Our target is a bacterial plasmid stabilization protein, with this sequence: MRYLLSFLPEVEEDAVSAYVWYEEKYKGLGEEFLRAFYASTAEIARTPNLYPKIYKNFHRKLLKRFPYAVYFLIESGAVIVYGLFHCARNPYLIQEKINNRPS

We start from a minibinder of 78 residues: NEELIEKFRELWEEVKPDFDDYEQIFEAFVVLNEIMEESDDDDEEIYELLNKFYTKLEEEGDEDLYLDLMERYMKMLQ

Here is the predicted structure of the unmutated complex.
């Protein structure tokens, strides 16, 4: 792994909430969601600068097959994941949330 | 892929007004997923397409529609 990968605690809550929703609807779909999420964060950690800054210094990467995006910062050889949010979520509210998450 | 994005935008103009033709909605859903699979890096345009489609799904308030589209799409890939 080229970049050290870390997650704010709120991101684990974001991922679990999505997992529960999908798994309750179809058995196994929550597992597919988590696989897509962790695959995306692994890709981010290898080449984080490929993904555009969309707000201040935050970068964003879309998940495959699920309408969610990972929000992260790059600091001194580390990737810090700040959020995992549904693509229909209000962008202003997303920005407000990630600005208020302590690192 | 500009061709897939243009195809989605054309389908979207047909689907958006009434959002009640399941086969057209599914076709747009399939194209949107193809765009997601073929993109190596994300850009604002792809995000905007996802935001448009999924916001409309939420406005119609029908979780069952989304789940049915997903189930059908996943079976199509098998």
């Amino acid at each position: 792994m080229r970049y050290l990968l870390s997650f704010l605690p709120e991101v684990e809550e974001d991922a679990v909430s999505a997992y529960v929703w999908y798994e309750e609807k179809y058995k196994g779909l929550g597992e597919e969601f988590l696989r897509a999420f962790y695959a995306s964060t692994a890709e981010i950690a290898r080449t984080p600068n490929l993904y555009p800054k969309i707000y201040k210094n935050f970068h964003r990467k879309l998940l495959k097959r699920f309408p969610y995006a990972v929000y992260f910062l790059i600091e001194s050889g580390a990737v810090i994941v700040y959020g995992l949010f549904h693509c229909a979520r209000n962008p202003y509210l997303i920005q407000e949330k990630i600005n208020n998450r302590p690192s | 892929n500009e061709e897939l994005i243009e195809k989605f935008r054309e389908l979207w103009e047909e689907v958006k007004p009434d959002f009640d033709d399941y086969e057209q909605i599914f076709e747009a859903f399939v194209v949107l997923n193809e765009i997601m699979e073929e993109s190596d890096d994300d850009d604002e345009e792809i995000y905007e397409l996802l935001n448009k489609f999924y916001t409309k799904l939420e406005e119609e308030g029908d979780e069952d529609l989304y789940l049915d589209l997903m189930e059908r799409y996943m079976k199509m890939l098998q």

The structures and binding effects we will follow are all computed, and none has been measured.

Let's look at the site. Binder helix 3 lays Y47 and L50 against target L62 and C87, while its E44 forms a salt bridge with target R60. Helix 4 faces a largely aromatic patch of the target, made of W21, Y22, K25, Y26, L29 and F66. Binder M36 and S39 add backbone hydrogen bonds to target K64. Each mutant is made from the best design so far, which we call the current lead, and is compared with it.

## Mutant 1: D68E

We begin with D68E, and predicted affinity is essentially unchanged. Neither acid holds a steady contact with the target, although neighboring binder residues lose some contact with target Y26. We keep the starting design.

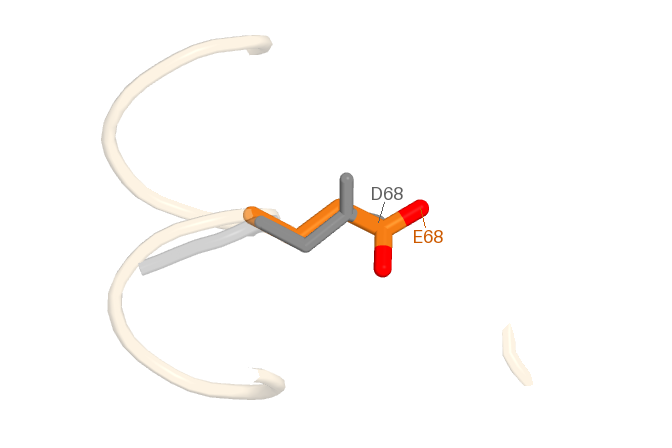
D68E, with no target residue near enough to draw; in the close-ups, old side chains are gray, new ones orange and target residues blue. These views use one predicted model apiece and draw its polar contacts as dashes; the text follows the consensus of the predictions, so the two can differ.

## Mutant 2: N51A+Y66E+L67A

N51A+Y66E+L67A is predicted to bind better and becomes the current lead. Binder E66 keeps the tyrosine's hydrogen bond to target Y22 and adds one to H86. A67 still touches target W21, K25 and Y26, while A51 gives up a hydrogen bond to the backbone of target C87.

Now watch the neighbors: binder D64 gains a salt bridge to target K25, and binder D68 a hydrogen bond to target Y26. Smaller side chains may let helix 4 settle differently, but we cannot credit any single substitution.

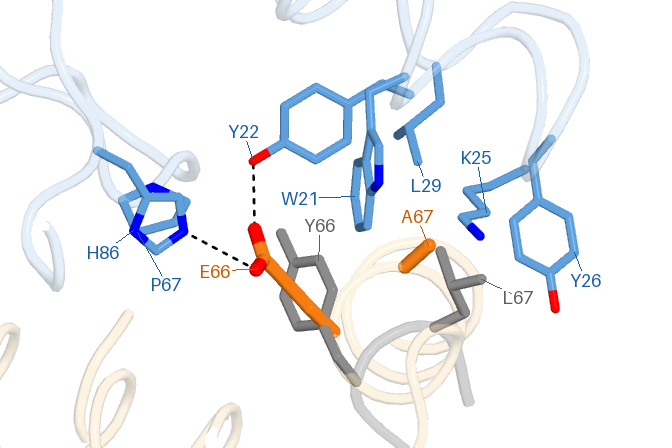
Y66E and L67A, with target W21, Y22, K25, Y26 and H86.

## Mutant 3: M74V

With M74V, predicted affinity increases, and we carry the valine forward. The methionine rests on target L29, whereas the valine only grazes target L29 and R65. Elsewhere, binder E66 settles against target H86, and binder M70 shifts from target Y22 and P67 toward R65. The benefit may therefore lie in how a shorter side chain lets its neighbors sit.

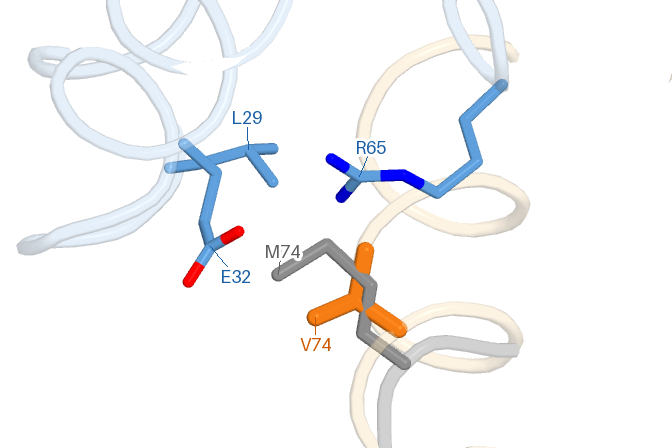
M74V, with target L29, E32 and R65.

## Mutant 4: D68S

D68S is predicted to bind far more weakly. The aspartate lies against target Y26 and hydrogen-bonds to it, while serine finds no lasting contact. Binder E66 also loses its packing against target H86. A carboxylate is a good partner for a tyrosine hydroxyl, and it probably matters now that position 68 reaches the target. We keep D68.

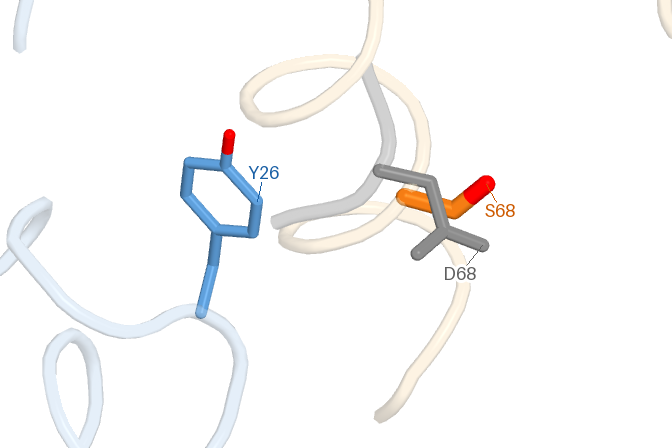
D68S beside target Y26.

## Mutant 5: D42G+E71A

D42G+E71A is computed to be about neutral, so the current lead stands. Glycine loses the salt bridge to target R60 and most of the surrounding packing, while alanine still meets target Y26. New hydrogen bonds from binder D41 and Y47 to the backbone of target L62 may compensate.

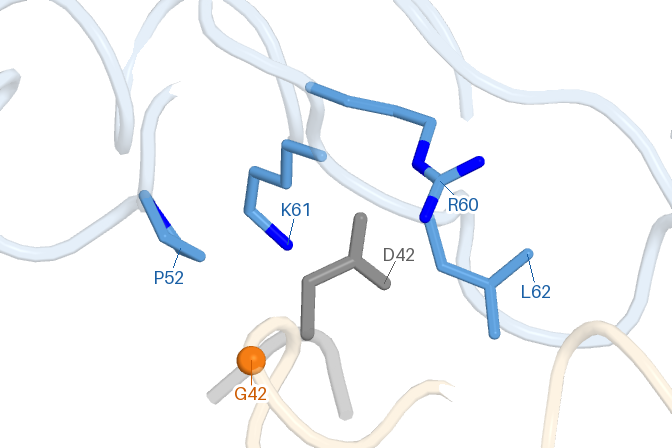
D42G, with target P52, R60, K61 and L62.

## Mutant 6: D41L+L50A+Y54F

D41L+L50A+Y54F is predicted to bind about as well as the current lead, and we leave it aside. Binder A50 largely withdraws from target L62 and C87. Meanwhile, binder L41 leans on target L50, and binder F54 keeps the ring's contacts with target P67 and H86 and adds C87. These hydrophobic gains and losses may cancel.

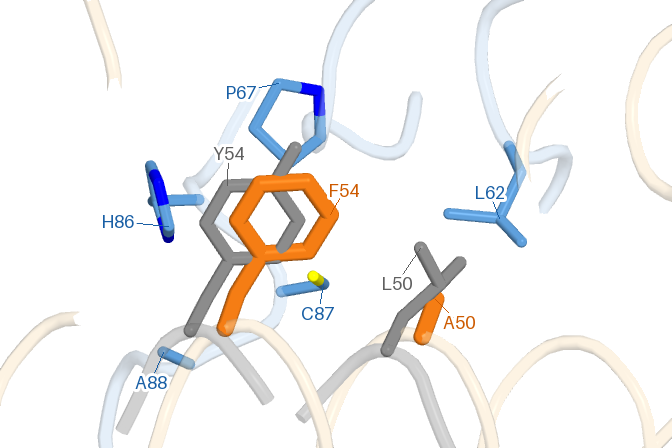
Y54F and L50A, with target L62, P67, H86 and C87.

## Mutant 7: I46V+E66I

For I46V+E66I, predicted affinity decreases sharply, and neither substitution is kept. V46 makes firmer contact with target L62. I66 stays against target W21, but its side chain cannot hydrogen-bond to Y22 or H86, and the salt bridge from binder D64 to target K25 also goes. The lost polar contacts are a plausible cause, though the pair does not isolate them.

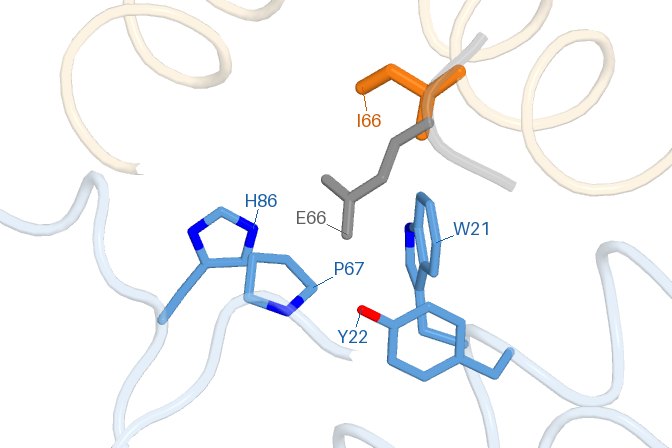
E66I, with target W21, Y22, P67 and H86.

## Mutant 8: N33Q+E44Y+A51P

N33Q+E44Y+A51P leaves predicted binding much the same, and the current lead stays. Q33 reaches farther than asparagine and hydrogen-bonds to the backbone of target R65. P51, like alanine, only brushes target C87. Binder positions 44 and 42 lose their salt bridges to target R60, so those bridges may be worth little, or be offset by the new contact.

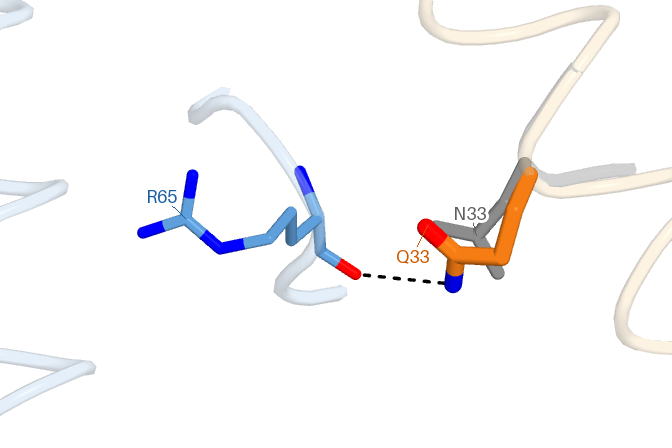
N33Q beside target R65.

## Mutant 9: E37W+Y47M

E37W+Y47M is computed to be strongly unfavorable, and we drop it. W37 gains contact with target K64, as binder M36 loses packing there. M47 still lies against target R60 and L62, but lacks the tyrosine's hydrogen bonds to target Y71 and the backbone of C87. This spot may need a polar tip as well as bulk, although the tryptophan could share the blame.

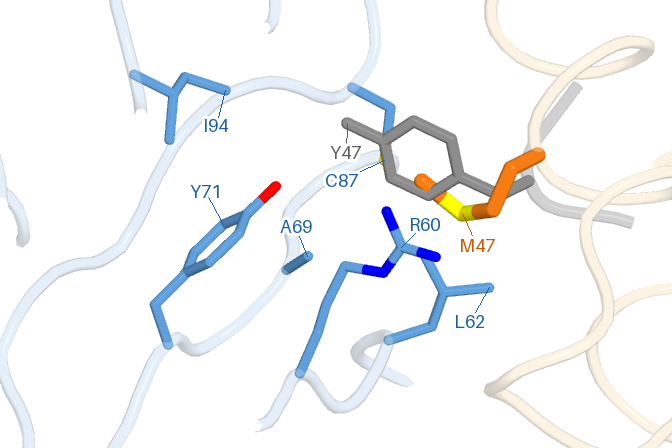
Y47M, with target R60, L62, Y71 and C87.

## Mutant 10: Y54N+M70Y

Y54N+M70Y is predicted to weaken binding greatly, so it goes no further. N54 still touches target P67 and H86, and position 70 trades target L29 for P67 while keeping R65 and F66. The contacts alone hardly explain the drop. Losing a broad ring at 54, or fitting a rigid one at 70, could each be costly.

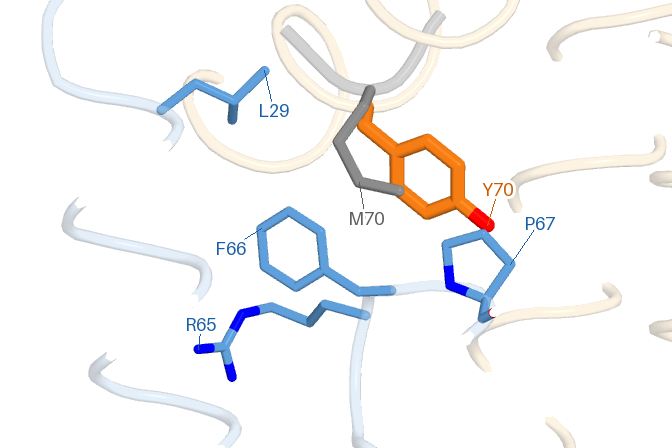
M70Y, with target L29, R65, F66 and P67.

## Mutant 11: V74I

V74I makes no clear difference to predicted affinity. Isoleucine reaches target E32 and F66, where valine only skims L29 and R65. The extra contact brings no evident return, which suggests that either compact, branched residue suits this position. Valine stays.

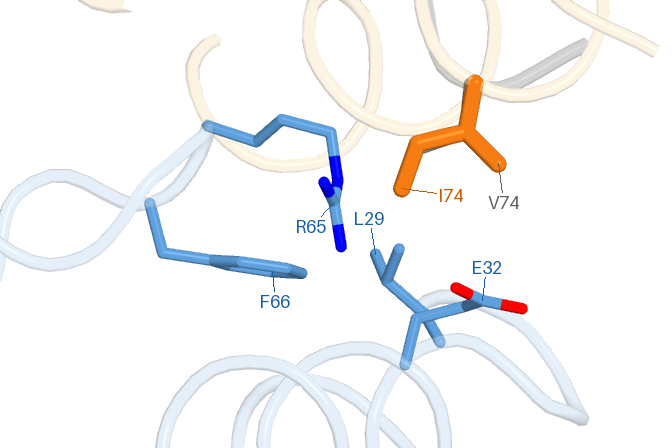
V74I, with target L29, E32, R65 and F66.

## Mutant 12: T55Y+M70V+E71L

T55Y+M70V+E71L is predicted to bind worse and is not adopted. Y55, like threonine, scarcely meets target A88, and L71 adds target L29 to its contact with Y26. V70 loses target R65, and binder M36 lets go of target K64 and R65. Valine may be too short at 70, but the other substitutions cloud that reading.

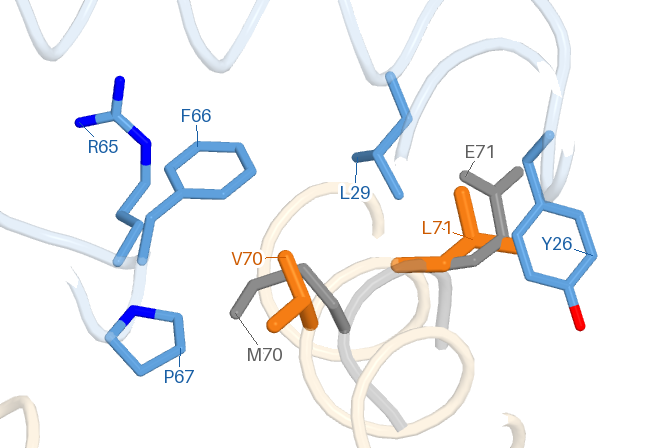
M70V and E71L, with target Y26, L29, R65 and F66.

## Mutant 13: E66Q

E66Q is predicted to bind about as tightly as the current lead, which we retain. Glutamine keeps the contact with target W21 and the hydrogen bond to H86, but not the bond to Y22. We can infer that the negative charge is dispensable, and that a polar partner for target H86 may be what counts.

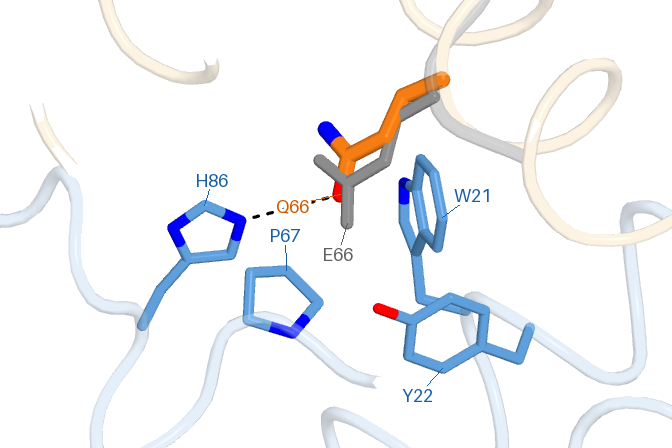
E66Q, with target W21, Y22, P67 and H86.

## Mutant 14: S39D+E66Y

With S39D+E66Y, predicted affinity decreases steeply, and we keep neither. The restored tyrosine meets target W21 and hydrogen-bonds to Y22, but no longer engages H86. That fits our reading of position 66. However, binder positions 39 and 36 also lose their backbone hydrogen bonds to target K64, so the cost may be shared.

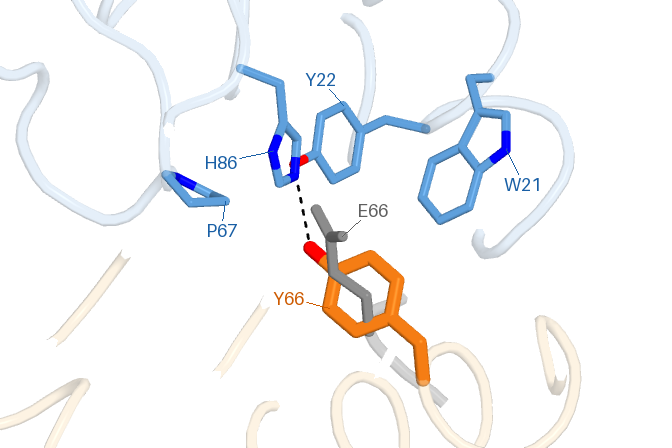
E66Y, with target W21, Y22, P67 and H86.

## Mutant 15: D42L+A67V+D68R

D42L+A67V+D68R is predicted to bind much worse, leaving the current lead in place. L42 retains only target L62 and loses the salt bridge to R60. V67 exchanges target Y26 for L29, and R68 has no stable partner. Losing contact with target Y26 recalls D68S, although any of these substitutions may contribute.

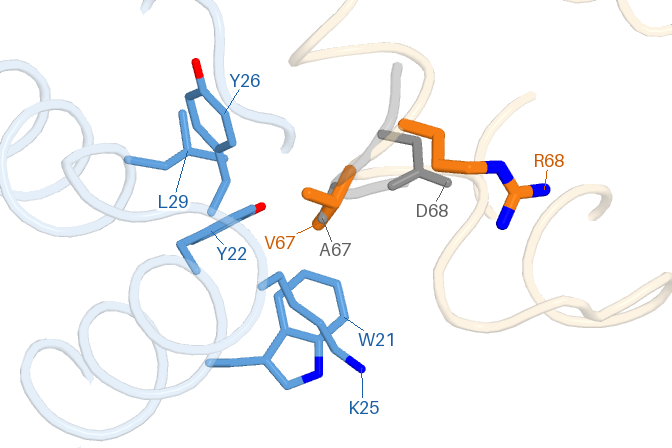
A67V and D68R, with target W21, K25, Y26 and L29.

## Mutant 16: E44Q

E44Q is computed to be roughly neutral, and we stay with glutamate. The salt bridge to target R60 becomes a hydrogen bond, and binder D42 loses its own bridge to that arginine. Charge pairing here seems to add little, perhaps because water competes well for these groups.

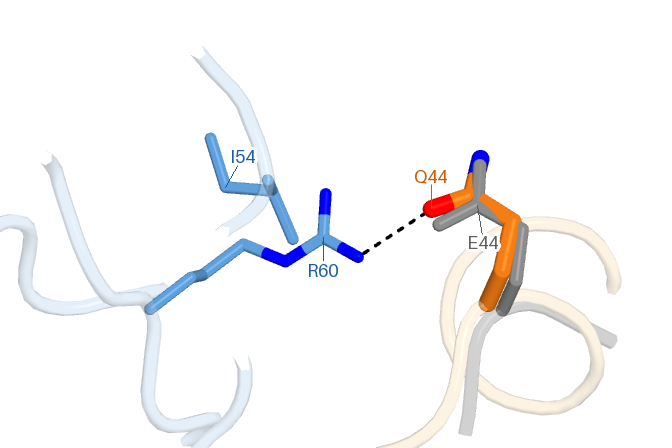
E44Q, with target I54 and R60.

## Mutant 17: D40E+M70I

D40E+M70I is predicted to strengthen binding, giving us a new current lead. E40 lightly touches target L50 and Y51, where aspartate has no steady contact. I70 keeps target F66 and trades L29 and R65 for Y22. Binder D42 switches its salt bridge from target R60 to K61, and binder E66 picks up target P67. Isoleucine may fit well against the aromatic rings, but its effect is not separated from that of E40.

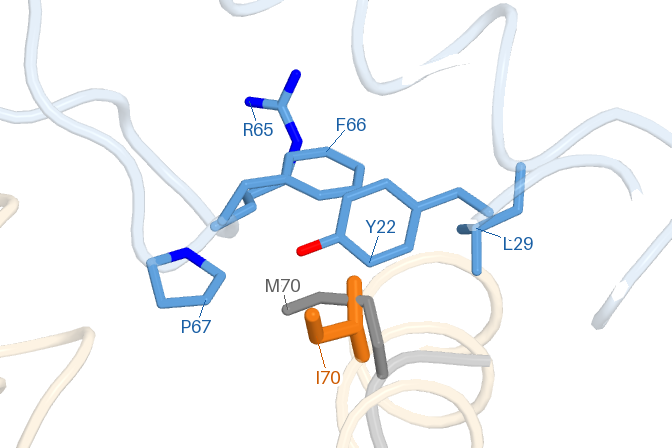
M70I, with target Y22, L29, R65 and F66.

## Mutant 18: Y54F

Y54F leaves predicted affinity about level, so tyrosine remains. Both rings rest on target P67 and H86, although binder E66 loses contact with target W21 in the mutant. The hydroxyl at 54 appears to be unnecessary.

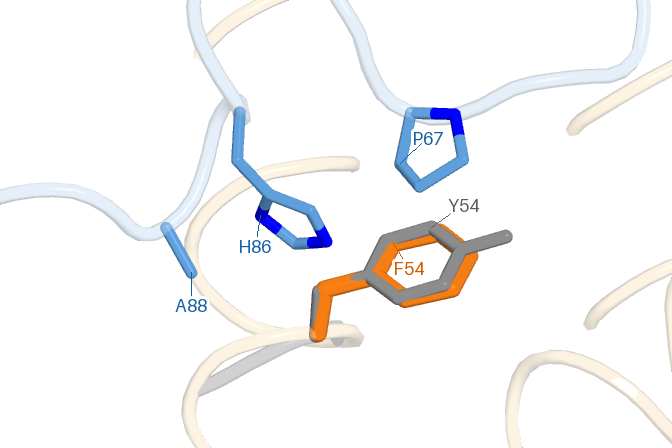
Y54F, with target P67, H86 and A88.

## Mutant 19: D42L+E66F

D42L+E66F is computed to be highly unfavorable and is not carried forward. In the current lead, D42 bonds to target K61 and the backbone of L62, and E66 to target Y22 and H86. Neither new side chain can make such bonds. The mutant's placement on the target is too uncertain for us to read its contacts, so that explanation remains a guess.

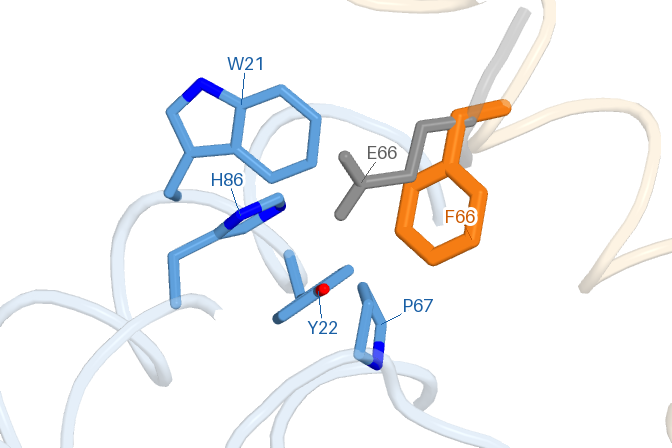
E66F, with target W21, Y22, P67 and H86.

## The resulting design

The best design overall carries D40E+N51A+Y66E+L67A+M70I+M74V. It is predicted to bind far more tightly than the starting design, and its interface is modelled with confidence.

Here is its sequence: NEELIEKFRELWEEVKPDFDDYEQIFEAFVVLNEIMEESEDDDEEIYELLAKFYTKLEEEGDEDLEADLIERYVKMLQ

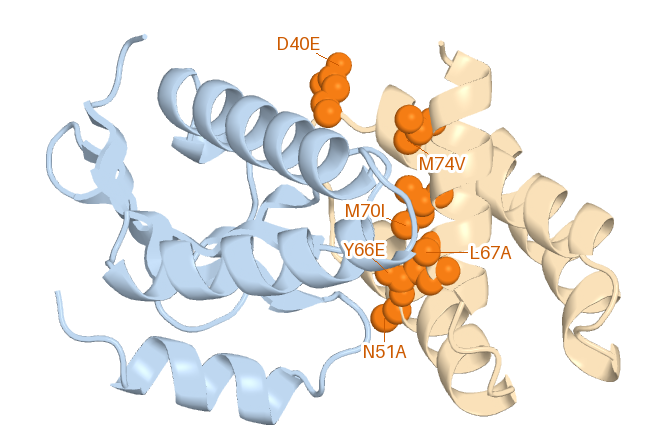
The whole final complex, with the target in pale blue, the binder in pale orange and the side chains that differ from the start as orange spheres.

So what does this target want from a binder? On helix 4, the predictions favor polar partners for the target's rings: glutamate or glutamine at 66 for target H86, and aspartate at 68 for target Y26, with binder D64 pairing with target K25. Alongside them they favor compact hydrophobic residues, namely alanine at 67, isoleucine at 70, and valine or isoleucine at 74. The choices at 67 and 70 rest only on combined substitutions.

On helix 3, the predictions favor keeping tyrosine at 47, where it both packs and hydrogen-bonds, and an aromatic ring at 54 against target P67 and H86. The salt bridges to target R60 appear more negotiable.

The clearest thing to avoid is serine at 68, which by itself greatly weakens predicted binding. With less certainty, because each comes with other substitutions, the predictions also argue against arginine at 68, hydrophobic or aromatic residues at 66, tyrosine or valine at 70, methionine at 47, asparagine at 54 and leucine at 42.